User: The target is a putative bacterial endonuclease: MVQHRYFVTIVANANRTIYIGVTSDLEQRIQQHSAKTFAGFTAQYGLSQLVYFEEFGDVRDAIEREKQLKGFRRAKKVALIEAQNPHWEDVAADWFS

The starting nanobody, numbered sequentially along its chain, is: QVQLQESGGGLVQAGDSLRLSCAASGRTDSINYMGWFRQAPGKEREFVAGIYSSIDRTHYADFVKGRFTISRDNVKNTVYLQMNSLKPEDTAVYYCAANENLTGVRRAESYSYWGQGTQVTVSS

Model: The structures here are models, so every effect on binding drawn from them is a prediction and not a measurement.

User: What happens when the binder's Asn101 goes to Leu?

Model: Asn101 to Leu is predicted to bind much more tightly. In CDR3, the asparagine lies against the target's Gln84, while leucine keeps that contact and also reaches Pro86. A nonpolar side chain plausibly suits the proline ring and the carbon stretch of the glutamine better than an amide does. Elsewhere, the binder's His59 and Thr103 pick up packing with the target's Asp94 and Asn85, respectively. This variant becomes the parent sequence.

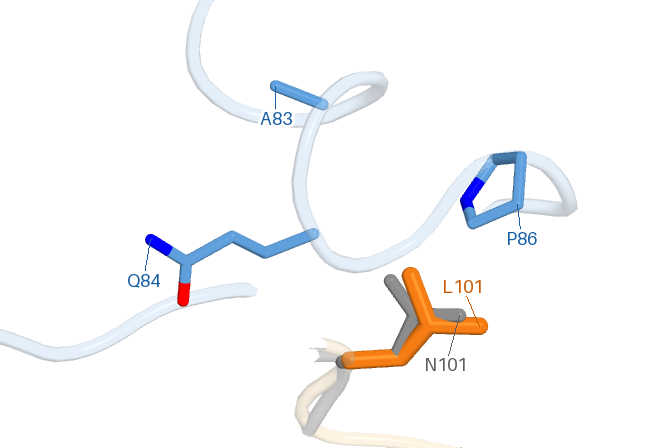
Asn101 to Leu beside the target's Ala83, Gln84 and Pro86, with the old side chain gray, the new one orange and target residues blue. Each close-up shows one of several predicted models, with close polar atoms joined by dashes; some don't hold up in repeat predictions, and the text doesn't count them.

User: And Leu101 to Ile?

Model: It ranks far worse than the parent sequence. Isoleucine touches the same target residues, Gln84 and Pro86, so the contacts don't explain the drop. Its branch sits closer to the backbone, which may suit the loop less well. Leucine stays.

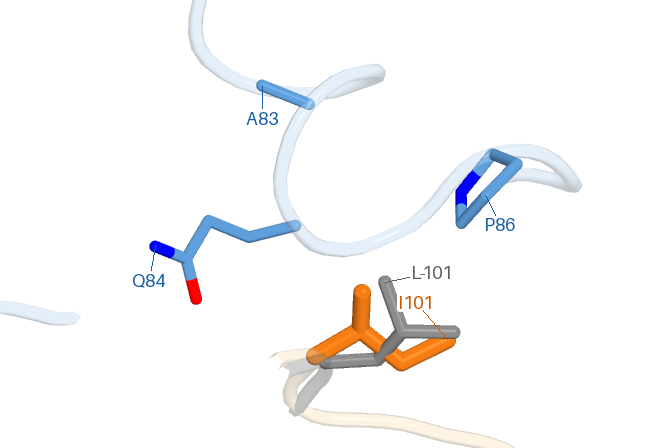
Leu101 to Ile, with the target's Ala83, Gln84 and Pro86.

User: How does the binder's Tyr52 to Arg fare?

Model: That is a large predicted loss, and it is not kept. This CDR2 tyrosine rests on the target's Trp95 and hydrogen-bonds both to it and to the backbone of Val91. The arginine variant has no reliable modelled placement, so its contacts are unknown. A flexible, charged chain is probably a poor substitute for a ring on this largely nonpolar patch.

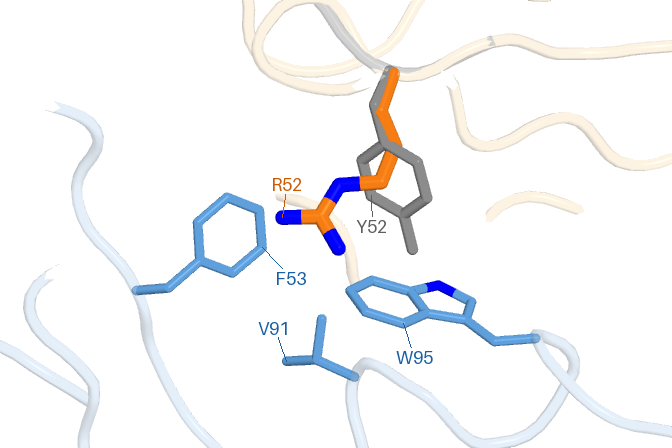
Binder Tyr52 to Arg, laid onto the parent sequence's pose, with the target's Phe53, Val91 and Trp95.

User: What about Arg57 to Met, also in CDR2?

Model: Arg57 to Met is predicted to diminish binding. Arginine forms a salt bridge with the target's Glu27, lies along Trp95 and hydrogen-bonds to that tryptophan's backbone. Methionine still touches both residues but makes neither polar interaction, which suggests that a long side chain alone is not enough. The parent sequence keeps arginine.

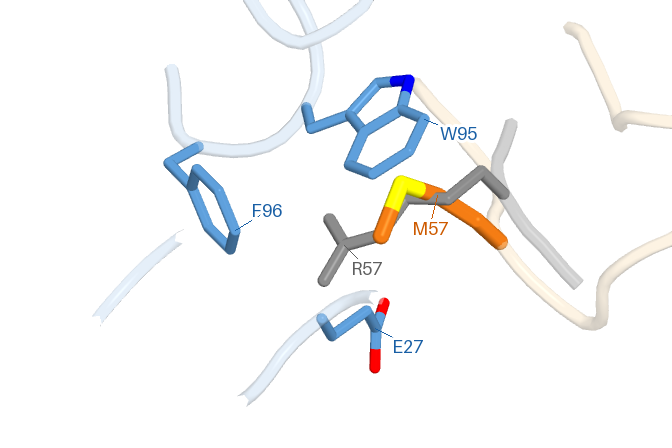
Arg57 to Met near the target's Glu27, Trp95 and Phe96.

User: What does Gly104 to Arg do in CDR3?

Model: It is predicted to destabilize the complex. Glycine only grazes the target's Glu89, whereas arginine packs against His87 and Glu89 and forms a salt bridge with the latter. The binder's His59 also gains a hydrogen bond to the target's Asp94. However, the binder's Arg107 loses its own bridge to Glu89, so the new arginine seems to take over an existing partner, perhaps also at a cost in loop flexibility. Glycine remains.

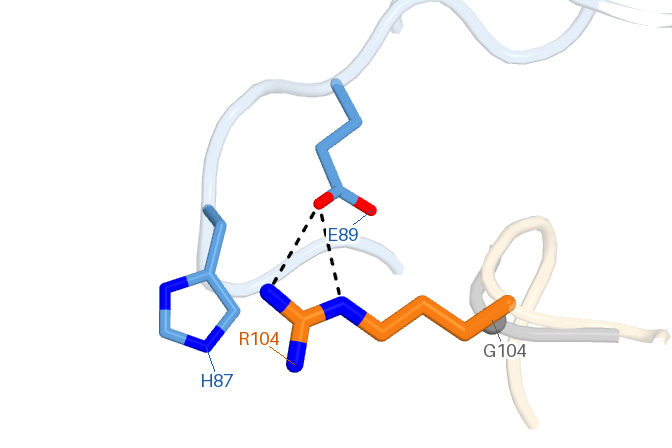
Gly104 to Arg, with the target's His87 and Glu89.

User: In CDR1, what comes of Asn32 to Arg?

Model: This edit is predicted to boost binding. Asparagine hydrogen-bonds to the target's Gln84. Arginine keeps that bond, packs against Gln84 and adds a hydrogen bond to the backbone of the target's Phe53. Its length and several donor groups probably let it span the two sites. Two things change around the target's Arg5: the binder's Ser54 loses a backbone hydrogen bond to it, and framework Arg72 no longer holds a like charge close by. Arg32 joins the parent sequence.

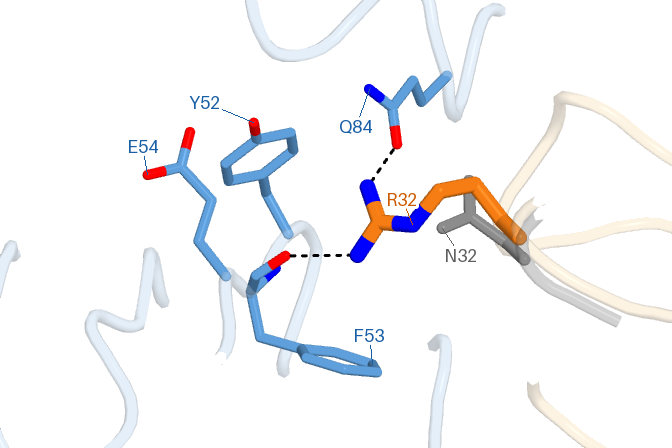
Asn32 to Arg among the target's Tyr52, Phe53, Glu54 and Gln84.

User: Back at position 101, how does Leu101 to Ser compare?

Model: Serine is predicted to bind far more weakly, so leucine stays. The small polar side chain still meets the target's Gln84 but falls short of Pro86. Taken with asparagine and isoleucine, this suggests that the site favors both leucine's nonpolar bulk and its particular shape.

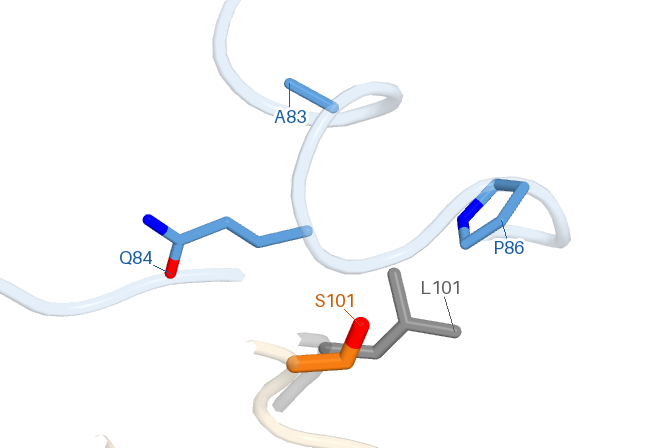
Leu101 to Ser beside the target's Ala83, Gln84 and Pro86.

User: And Arg107 to Tyr?

Model: The variant ranks worse and is set aside. Arginine reaches from CDR3 to form a salt bridge with the target's Glu89, while the uncharged tyrosine finds no lasting contact. The binder's Ile55 also slips away from the target's Phe53. The missing charge pair is the most direct explanation.

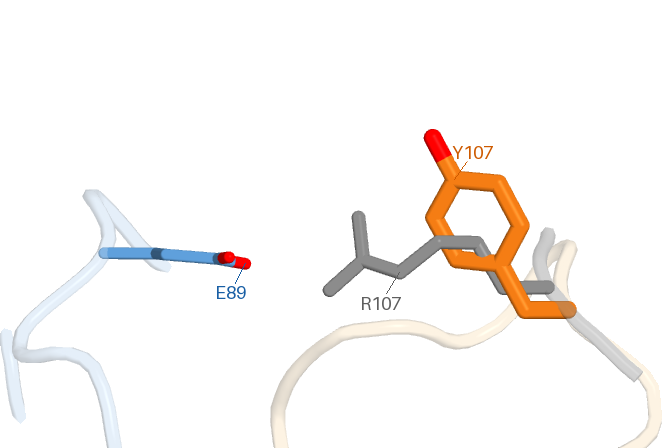
Arg107 to Tyr, with the target's Glu89.

User: The next step combines the binder's Tyr52 to Trp, Ile55 to Val and Thr103 to Val. What is the result?

Model: Together they give a predicted gain, and all three enter the parent sequence. Tryptophan gives up tyrosine's hydrogen bonds but spreads over the target's Phe53, Val91 and Trp95. Val55 keeps the target's Phe7 and Trp95 while letting go of Leu26 and Phe53. Val103 still packs against the target's Asn85 and Glu89, without threonine's hydrogen bond to Asn85 or its contact with Val91.

Nearby, the binder's Ser54 gains a hydrogen bond to the target's Glu55, and Arg57 and His59 gain packing on the target's Glu27 and Trp95, respectively. The binder's Arg32 stops packing on the target's Gln84, and Leu101 leaves Pro86. The larger ring may fill room freed by the smaller valine, but no single edit can be given the credit.

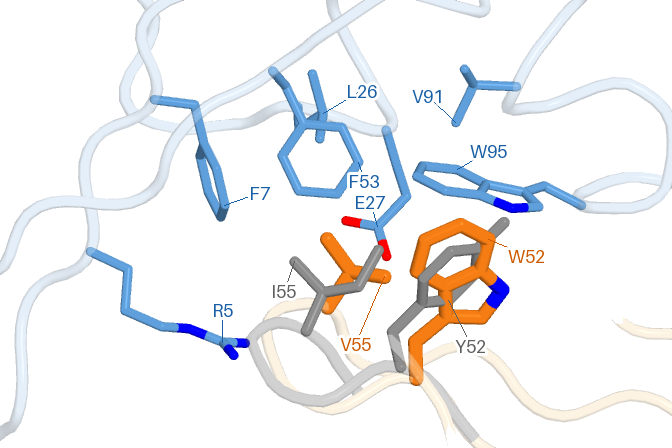
Binder Ile55 to Val and Tyr52 to Trp, with target residues including Phe7, Leu26, Phe53, Val91 and Trp95.

User: What about Arg57 to Lys, Val103 to Arg and Arg107 to Lys together?

Model: This step is predicted to weaken binding sharply. Lys57 preserves arginine's packing on the target's Glu27 and Trp95 and its hydrogen bond to the Trp95 backbone, and it adds Phe96. In CDR3, Arg103 loses valine's hold on the target's Asn85 and Glu89, and Lys107 fails to keep the Glu89 salt bridge. Neither settles on another partner. Those losses look the likelier cause, though the edits are not tested separately. None is carried forward.

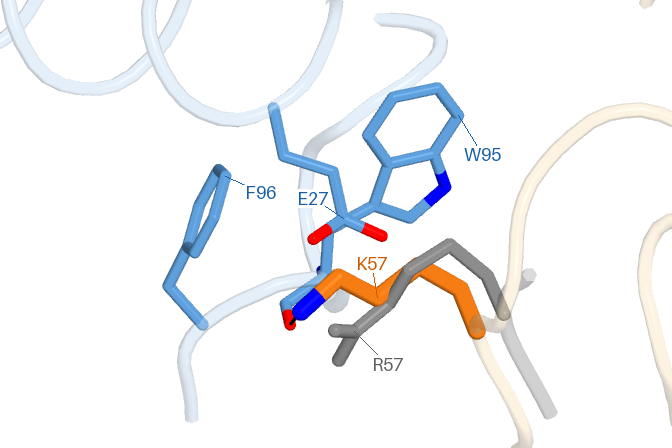
Arg57 to Lys near the target's Glu27, Trp95 and Phe96.

User: And the combination of Val55 to Pro, Asp56 to Gly and Leu102 to Arg?

Model: It ranks far worse, leaving the parent sequence unchanged. There, Val55 contacts the target's Phe7 and Trp95, and Asp56 just brushes Glu27. Leu102 nestles among the target's Tyr52, Phe53, Gln84 and Val91, with a backbone-to-backbone hydrogen bond to Gln84. The variant yields no trustworthy pose. Burying a charge at 102 could be costly, as could reshaping CDR2 with proline and glycine, but the effects cannot be separated.

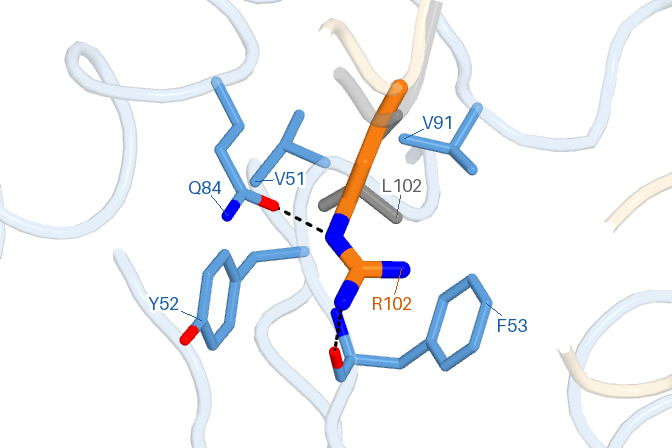
Leu102 to Arg among the target's Val51, Tyr52, Phe53, Gln84 and Val91.

User: How does Arg32 to Lys do?

Model: Lysine is predicted to bind more weakly. It keeps the charge but hardly reaches the target's Gln84, and the hydrogen bonds to Gln84 and the Phe53 backbone both disappear. The binder's Ser54 also loses its bond to the target's Glu55. Arginine's broad, forked tip appears to matter beyond its charge, and it is retained.

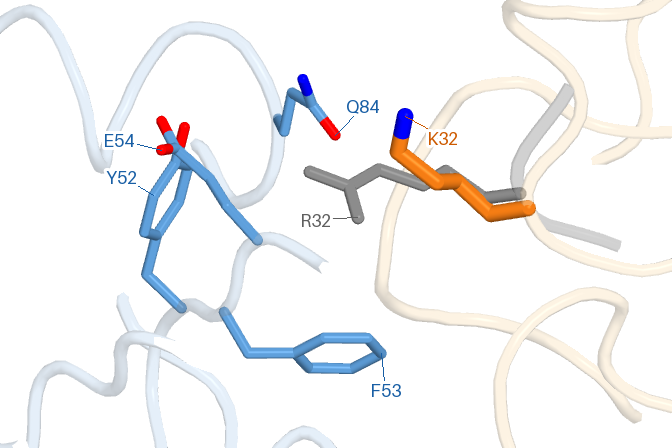
Arg32 to Lys, with the target's Tyr52, Phe53, Glu54 and Gln84.

User: And Arg32 to Leu?

Model: Here the predicted loss is large, and arginine again stays. Leucine makes only glancing contact with the target's Gln84, and its side chain cannot form either of arginine's hydrogen bonds. The binder's Ser54 loses its bond to the target's Glu55, while Arg106 gains packing on the target's Asp94. The contacts resemble lysine's, so the steeper drop may reflect a nonpolar group sitting in a polar spot.

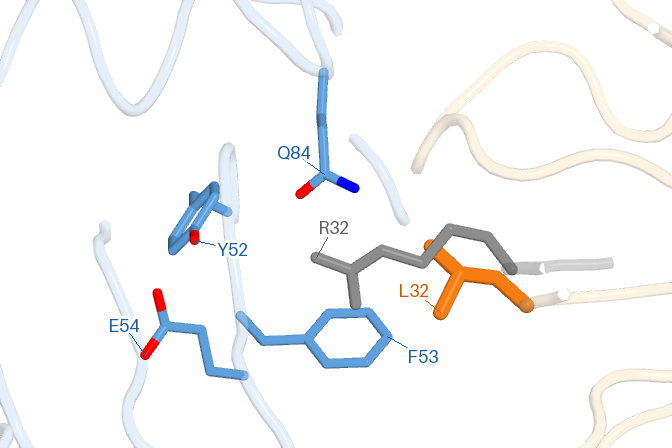
Arg32 to Leu beside the target's Tyr52, Phe53, Glu54 and Gln84.

User: What does Leu102 to Tyr do?

Model: It is predicted to destabilize the complex greatly and is dropped. Leucine fits among the target's Tyr52, Phe53, Gln84 and Val91, but with tyrosine the binder has no dependable placement. The rigid ring and its hydroxyl may be too much for that pocket, though no new contacts are available to confirm it.

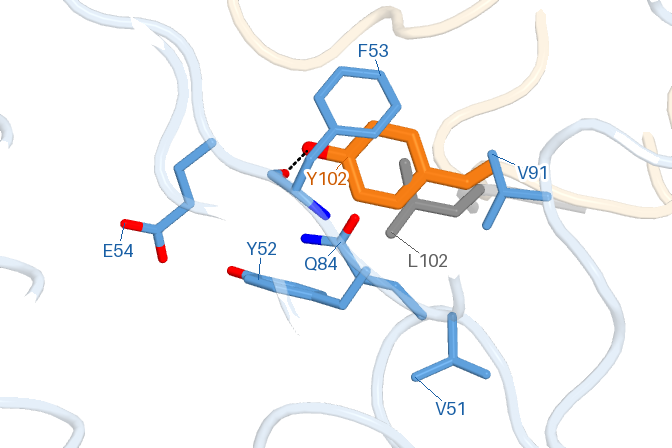
Leu102 to Tyr, with the target's Val51, Tyr52, Phe53, Glu54, Gln84 and Val91.

User: In CDR2, what about Ser54 to Pro?

Model: Proline ranks far worse, so serine is kept. In the current parent sequence, Ser54 packs against the target's Glu55, hydrogen-bonds to it and again makes a backbone hydrogen bond to Arg5. Proline retains only the packing, and the binder's Val55 loses touch with the target's Trp95. With no hydroxyl, no backbone NH and a constraining ring, proline probably both removes bonds and shifts the loop.

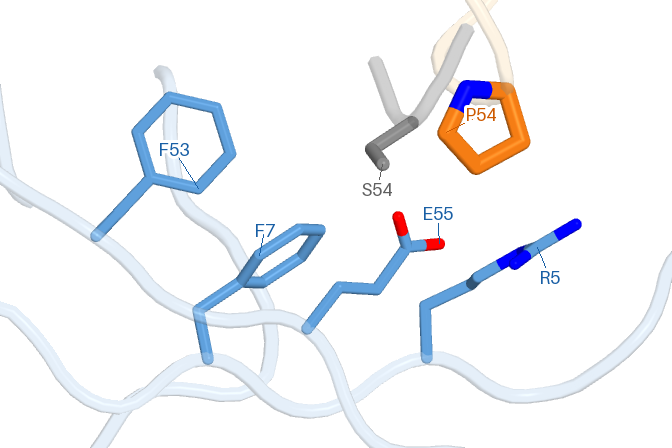
Ser54 to Pro near the target's Arg5, Phe7, Phe53 and Glu55.

User: And Leu102 to Phe?

Model: This edit is predicted to diminish binding substantially, and leucine stays. Phenylalanine keeps all of leucine's target partners, including the backbone bond to Gln84, and the binder's Ser54 gains contact with the target's Phe53. However, the binder's Arg32 loses its bond to the Phe53 backbone, and Arg106 and Arg107 lose their salt bridges to the target's Asp94 and Glu89. The larger ring may fit only by nudging the rest of the interface out of place.

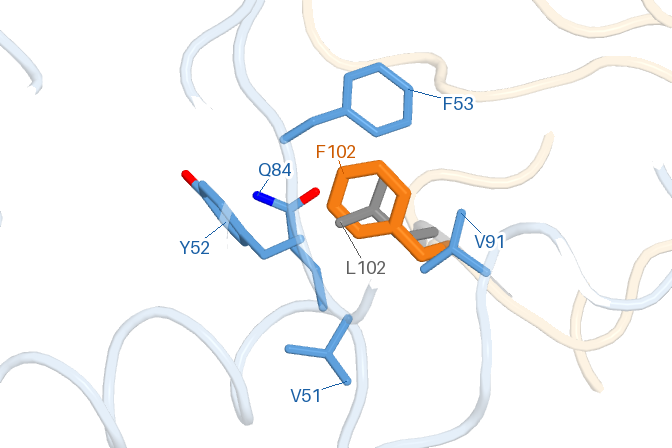
Leu102 to Phe among the target's Val51, Tyr52, Phe53, Gln84 and Val91.

User: Which design comes out best overall?

Model: The best carries Asn32 to Arg, Tyr52 to Trp, Ile55 to Val, Asn101 to Leu and Thr103 to Val. It ranks far better than the start, and its interface is modelled with confidence: QVQLQESGGGLVQAGDSLRLSCAASGRTDSIRYMGWFRQAPGKEREFVAGIWSSVDRTHYADFVKGRFTISRDNVKNTVYLQMNSLKPEDTAVYYCAANELLVGVRRAESYSYWGQGTQVTVSS

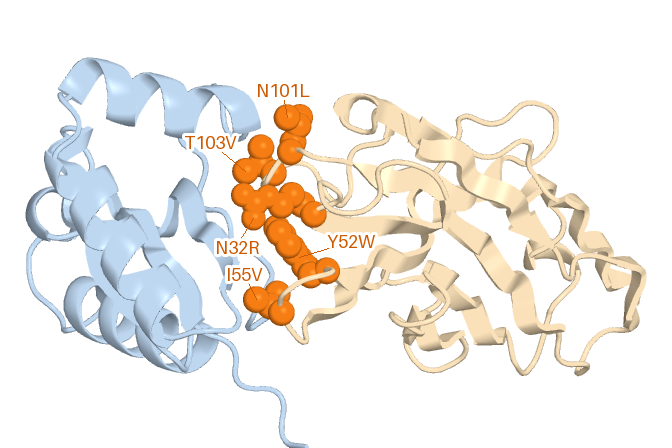
The final complex, with the target pale blue, the binder pale orange and side chains that differ from the start as orange spheres.

User: What does this target want from a binder?

Model: The predictions favor a closely fitted nonpolar center. The binder's Trp52 and Val55 cover the patch formed by the target's Phe7, Phe53, Val91 and Trp95, and Val103 rests on Asn85 and Glu89, though these three are supported only as a set. Leucine is preferred at binder position 101, against the target's Gln84, and at 102, in the pocket beside the target's Tyr52 and Phe53.

Around that center, they favor well-placed polar groups. The binder's Arg32 links the target's Gln84 and Phe53 backbone, Ser54 bonds to Arg5 and Glu55, and Arg57 bonds to the Trp95 backbone. The binder's Arg106 and Arg107 pair with the target's Asp94 and Glu89, although position 106 is never varied.

In the binder, they argue against arginine at 52, aromatic rings at 102, isoleucine or small polar residues at 101, and proline at 54. They also disfavor lysine or leucine at 32, uncharged replacements at 57 and 107, and an extra arginine at 104 that competes for the target's Glu89.